Tuning a minibinder against a YdhG-like domain-containing protein

The starting design is a 92-residue helical minibinder that lays its third and fourth helices and its tail against the strands and loops of a YdhG-like domain-containing protein from Flavobacteriia. All structures and binding outcomes here are computer predictions, not measurements.

Target sequence: MANPKARNTVEYISFSPKWESHFNAIHKVLQNTELEETIKWGAPCYTFKGKNLIGMVGFKNHCAVWFHKGALLKDDNDILINAQPGKTQMLRQIRYTENETVDTQLLENYISETIENEKG

Starting binder: SKEQKKLRKELKKALKELEKIRKKVRKKKITAKELRKELMKVGLFKIDLSKAKDPEARELLEKVSKVFLEIAKYDDKVGEWYFSIFPKVDEQ

In silico complex, binder last:
Amino acid sequence: MANPKARNTVEYISFSPKWESHFNAIHKVLQNTELEETIKWGAPCYTFKGKNLIGMVGFKNHCAVWFHKGALLKDDNDILINAQPGKTQMLRQIRYTENETVDTQLLENYISETIENEKG
Amino acid sequence: SKEQKKLRKELKKALKELEKIRKKVRKKKITAKELRKELMKVGLFKIDLSKAKDPEARELLEKVSKVFLEIAKYDDKVGEWYFSIFPKVDEQ
């Protein structure tokens, strides 16, 4: 869930102990990219040249990595979810339940693809 | 400007509608399906929130987001809607 008191990603993770292991894994992958880390509206946001590209957020029953331009991803593994009715046509997410672990290689591939799409 | 006045009026209306929905949620007099349907009627999804530039419009936007987030705690799908709307406000 968004936390308006979170000032950075490490602090956001500390407020979300249920998802700590998931978020640490996701954050570690993202730290190895050229994306700029920030907080927007109470959740971690990773930007490329000032534009939102990746988000990370926890909910009651799942957490997610959000791809702001996810519609442009090939998604050969068919794992992206479009959970946003109506207005947003590009937003996609990878979801994790509490019992799932983050496949960091798979996540790295998706993140690298979306970064290359922005360059290109 | 006239555009900012119109935006502020729309945000005030949305805020009042969200406050009514929050009351129903707190009383548990609304299902998740009904909640989603009522939220779509608020019209918040039809407002270009990135146009909120003056301090009063930004303050209203902050209040709207706070009430929306309180509602979102009761339903994960509404929580996902929050993240489809508000982070884009500050995109350059």
């Amino acid at each position: 869930m968004a936390n308006p008191k979170a000032r950075n990603t490490v602090e956001y993770i500390s407020f979300s102990p249920k998802w700590e292991s998931h978020f640490n894994a996701i954050h570690k992958v993202l730290q190895n990219t050229e994306l700029e880390e920030t907080i927007k509206w109470g959740a971690p946001c990773y930007t490329f040249k000032g534009k939102n590209l990746i988000g990370m957020v926890g909910f009651k029953n799942h957490c997610a990595v959000w791809f702001h331009k996810g519609a442009l991803l090939k998604d050969d593994n068919d794992i992206l979810i479009n959970a946003q009715p109506g207005k947003t046509q590009m937003l996609r997410q990878i979801r994790y339940t509490e019992n799932e672990t983050v496949d960091t290689q798979l996540l790295e591939n998706y993140i690298s693809e979306t970064i290359e799409n922005e360059k290109g | 400007s006239k555009e900012q006045k119109k935006l502020r009026k729309e945000l005030k209306k949305a805020l009042k509608e969200l406050e009514k929905i929050r009351k129903k949620v707190r009383k548990k007099k609304i299902t998740a399906k009904e909640l989603r349907k009522e939220l779509m009627k608020v019209g918040l999804f039809k407002i270009d929130l990135s146009k909120a530039k003056d301090p009063e419009a930004r303050e209203l936007l902050e209040k709207v987001s706070k009430v929306f987030l309180e509602i979102a705690k009761y339903d994960d799908k509404v929580g996902e809607w929050y993240f489809s709307i508000f982070p884009k406000v500050d995109e350059q």

Binder F83 rests on a largely hydrophobic patch that includes target V57, F59 and W66, with binder D76 and E80 making polar contacts nearby. Binder L61, E62, S65, Y82, F86 and V89 gather around target W41. Each trial mutates the best binder so far, called the baseline, and only improvements are carried forward.

Trial 1 changes M to E at position 40, a helix 2 site with no consistent target contact. The mutation has essentially no effect on predicted binding. The glutamate forms a salt bridge with target K87, perhaps too exposed to water to add much.

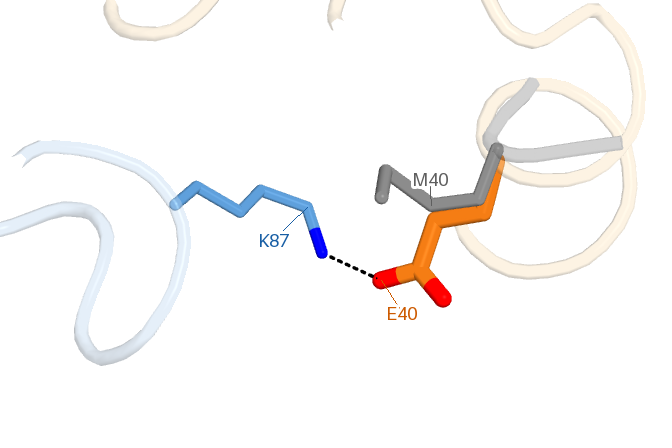
M to E at position 40 near target K87, with the old side chain gray, the new one orange and the target residue blue. These views use one predicted model apiece and draw its polar contacts as dashes; only those that persist from model to model count as bonds in the text.

Trial 2 pairs L to Y at position 69, which touches target M1, A2 and P4, with K to Y at position 88, which grazes target N52. The binder bearing both is predicted to stick less well than the baseline. The tyrosines hydrogen bond to the target backbone at A2 and H68, but binder Y69 loses target P4 and binder Y82 loses target A2. The added bulk may disturb the fit.

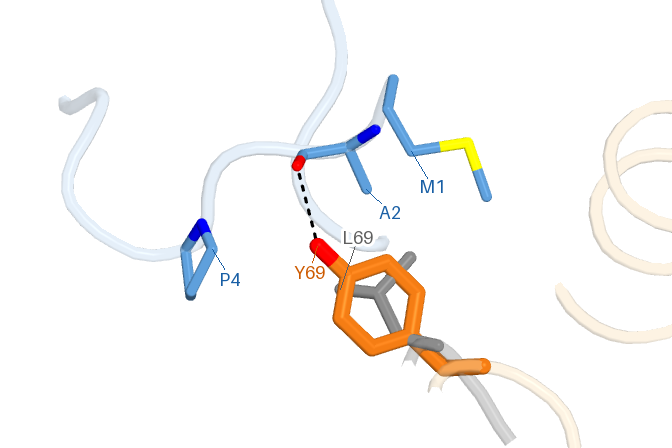
L to Y at position 69 beside target M1, A2 and P4.

Trial 3 makes E to R at position 80, the salt bridge partner of target R95, and Y to F at position 82, which hydrogen bonds to the backbone of target W41. The prediction: likely on par with the baseline. Both interactions disappear and like charges now sit close together, so the contacts do not explain this tolerance.

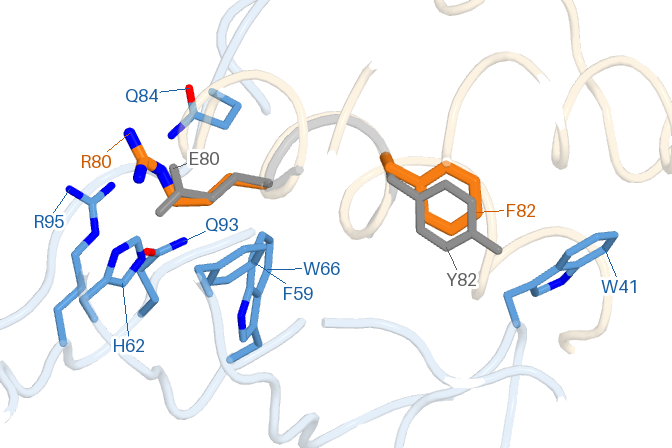
E to R at position 80 and Y to F at position 82, with target W41, F59 and R95.

Trial 4 combines E to H at position 80, D to Y at position 90 and Q to N at position 92. The old residues respectively pair with target R95, hydrogen bond to target W41 and brush target G50. Basically, the set pushes predicted binding sharply downward. No reliable bound structure emerges, and no single mutation can be blamed.

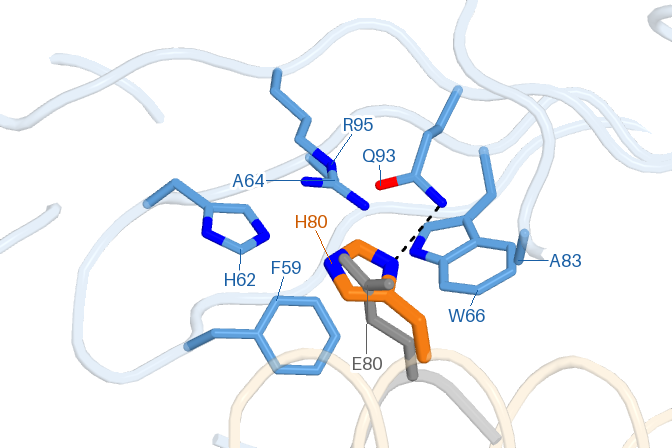
E to H at position 80, with target F59, H62, W66 and R95.

Trial 5 repeats M to E at position 40, where methionine lacks a steady partner, and adds L to A at position 69, where helix 3 meets target M1, A2 and P4. All told, this variant is predicted to bind more strongly, and it becomes the baseline. The alanine only skims target A2, while binder K73 and F83 now reach target M1. Since the glutamate alone was neutral, the alanine probably matters, perhaps by letting the target's N-terminus settle closer.

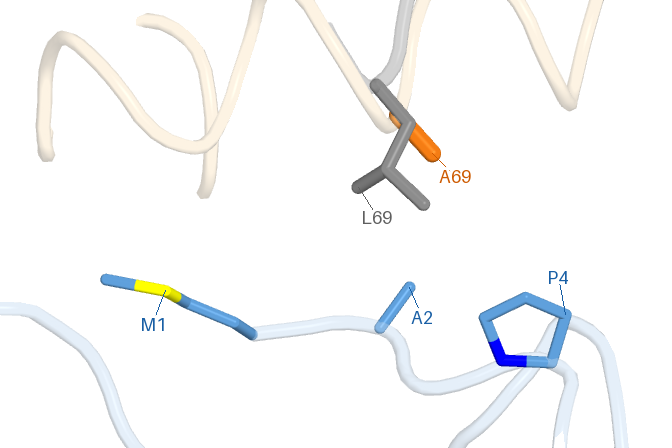
L to A at position 69 beside target M1, A2 and P4.

Trial 6 makes K to L at position 73, against target M1, and F to W at position 83, on the hydrophobic patch. The pair weakens predicted binding. Leucine retains its contact, but tryptophan loses target M1, A2 and F59, suggesting that the larger ring fits poorly.

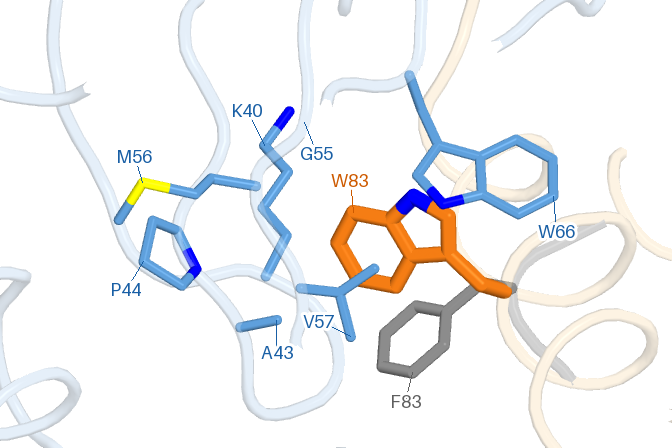
F to W at position 83, with target A43, V57 and W66.

Trial 7 changes G to F at position 79, barely reaching target F59; E to V at position 80, bonded to target H62 and R95; and S to W at position 84, against target Q84. This binder is expected to stick far worse than the baseline. Its placement is uncertain, though crowding and lost polar bonds are plausible causes.

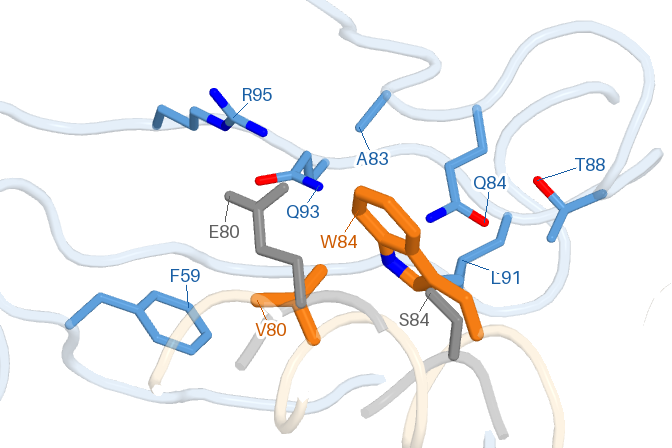
E to V at position 80 and S to W at position 84, with target F59, Q84 and R95.

Trial 8 changes F to P at position 86, which holds target W41 through both packing and a backbone hydrogen bond. Proline here: a poorer predicted binder than the baseline. Both contacts vanish, probably because proline lacks the aromatic surface and constrains the backbone.

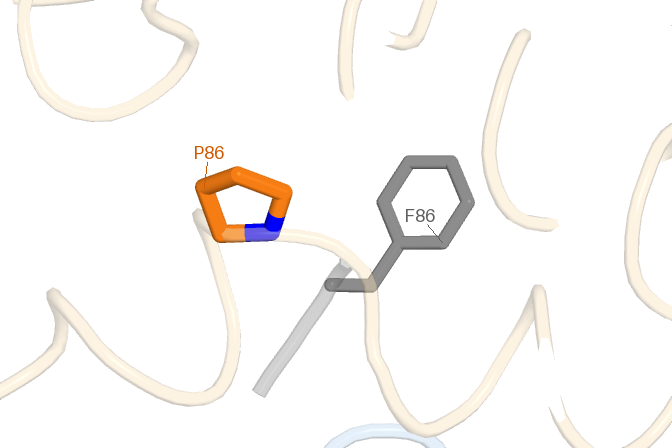
F to P at position 86, with the old binder laid onto the new pose.

Trial 9 changes Q to E at position 4, in helix 1, with no lasting target contact. Basically, predicted binding goes nowhere. The glutamate finds no partner either, which likely explains the result.

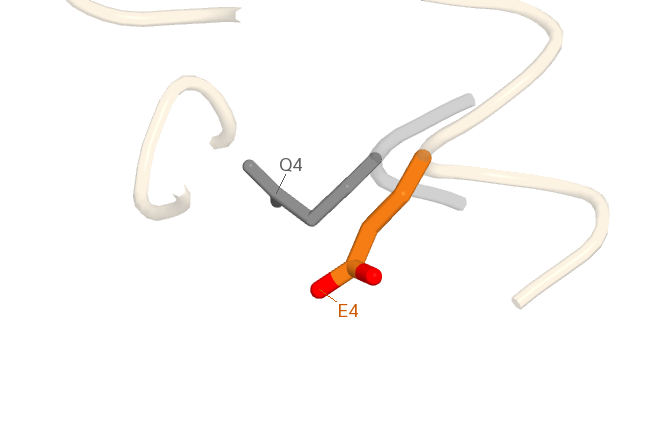
Q to E at position 4, with no target residue close enough to draw.

Trial 10 combines G to Q at position 79, beside target F59; F to A at position 83, on the hydrophobic patch; and Q to M at position 92, currently without a partner. All told, the variant binds far more weakly in the prediction. It has no dependable pose; losing the ring is a reasonable suspect, but so is filling the glycine site.

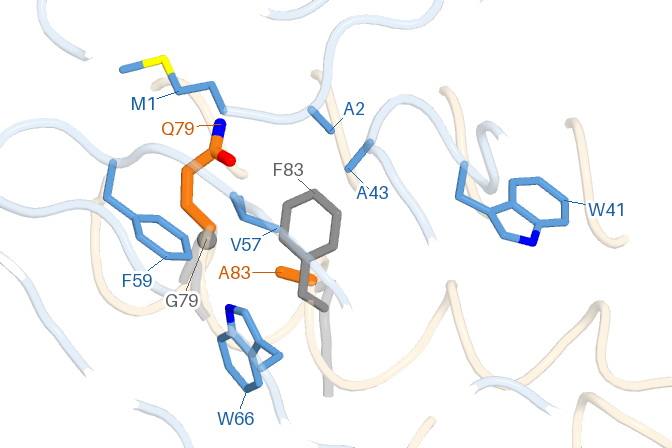
F to A at position 83 and G to Q at position 79, with target V57, F59 and W66.

Trial 11 changes P to L at position 87, where proline touches target W41 and its backbone bonds to target N52. The mutation greatly improves predicted binding and joins the baseline. Leucine lies against target W66 and H68, binder E80 gains a hydrogen bond to target Q93, and binder E91 pairs backbones with target N52. Leucine probably extends the hydrophobic contact and may also relax the end of helix 4.

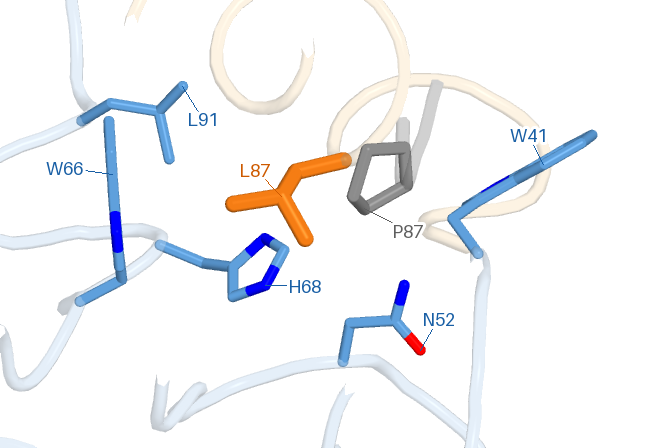
P to L at position 87, with target W41, N52, W66 and H68.

Trial 12 changes Q to N at position 92, which lightly touches target G50 and K51. This binder is predicted to stick about as well as the baseline. Asparagine only grazes target K51, so the last residue seems to contribute little.

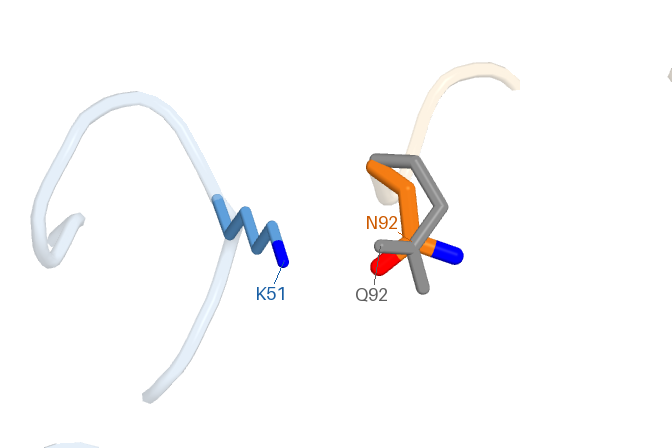
Q to N at position 92 near target K51.

Trial 13 makes L to I at position 39, off the interface; E to Q at position 80, paired with target R95; and W to E at position 81, hydrogen bonded to target Q84. The prediction: likely a better binder, so all three enter the baseline. Isoleucine stays out of contact and the new glutamate barely reaches target Q84. Glutamine keeps the hydrogen bonds to target H62 and Q93 and rests against target W66 and R95. The salt bridge appears dispensable, though the gain cannot be assigned to one mutation.

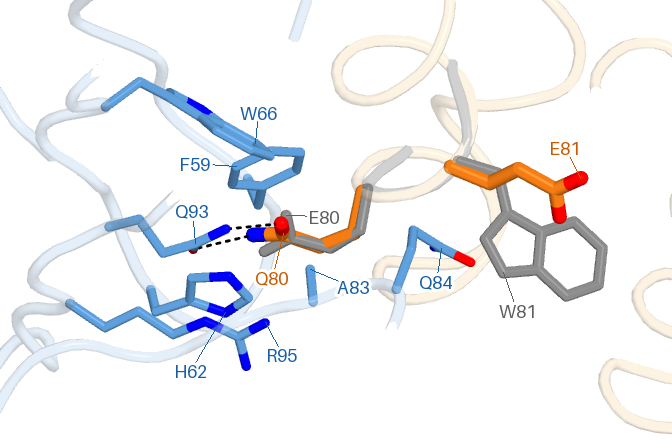
E to Q at position 80 and W to E at position 81, with target H62, Q84, Q93 and R95.

Trial 14 changes E to F at position 62, against target W41; D to E at position 76, bonded to the backbone of target K60 and N61; and D to L at position 90, loosely touching target K40, W41 and N52. Basically, these push predicted binding far down, leaving no trustworthy pose. One possibility is that the target loop needs aspartate's shorter reach.

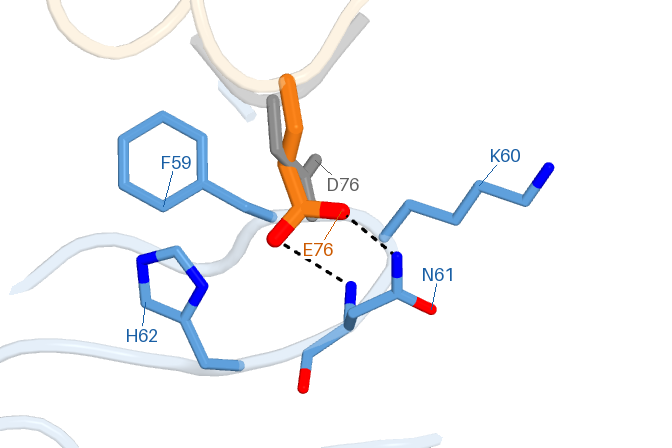
D to E at position 76, with target F59, K60, N61 and H62.

Trial 15 makes I to L at position 39, off the interface, with G to L at position 79 and E to S at position 81, which skim target F59 and Q84 respectively. All told, this variant is predicted to bind much more weakly. Binder L79 now presses on target M1 and F59, while binder D76 loses target H62 and binder F45 loses target Q84 and T88. Bulk at position 79 may wedge the surfaces apart.

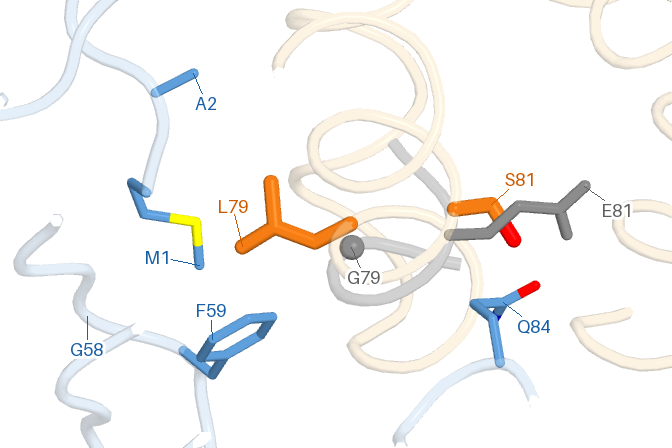
G to L at position 79 and E to S at position 81, with target M1, F59 and Q84.

Trial 16 changes F to H at position 83, on the hydrophobic patch. The mutation leaves predicted binding about the same. Histidine keeps target A2, V57, F59 and W66, suggesting that a ring of similar size suffices.

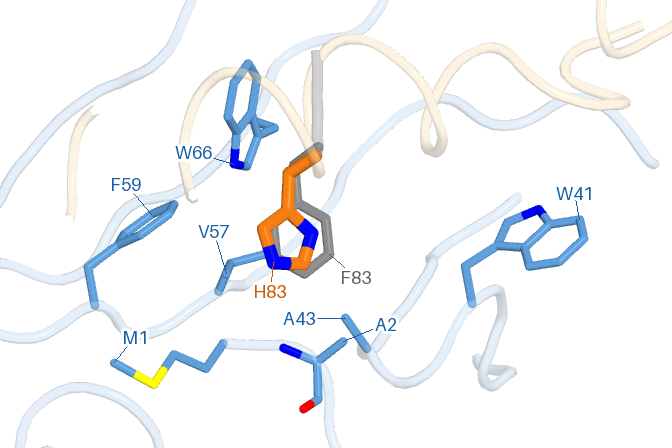
F to H at position 83, with target A2, V57, F59 and W66.

The best design is the one from trial 13, predicted to bind far better than the start. Its new residues are I39, E40, A69, Q80, E81 and L87.

Final binder: SKEQKKLRKELKKALKELEKIRKKVRKKKITAKELRKEIEKVGLFKIDLSKAKDPEARELLEKVSKVFAEIAKYDDKVGQEYFSIFLKVDEQ

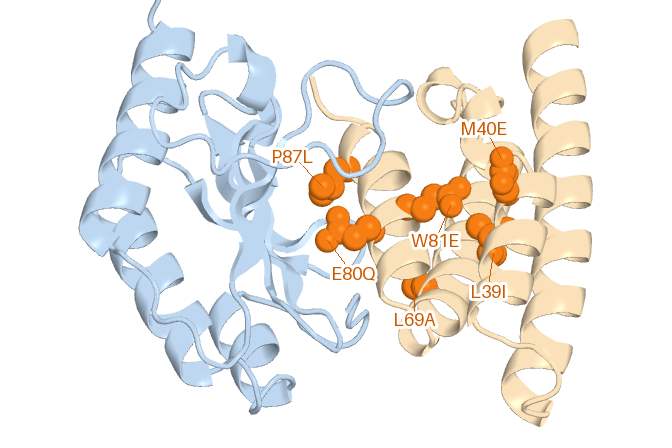
The final complex, with the target pale blue, the binder pale orange and side chains that differ from the start as orange spheres.

The predictions favor a binder whose fourth helix covers the target's hydrophobic patch with a single ring at position 83 and a leucine at 87, the clearest individual gain. They also favor keeping binder F86 against target W41. Less directly, they support a small residue at 69, glycine at 79, aspartate at 76 for the target's loop backbone, and a long polar side chain such as glutamine at 80. They disfavor proline at 86 and, judging from combined mutations, bulk at 69 or 79 and either alanine or tryptophan at 83.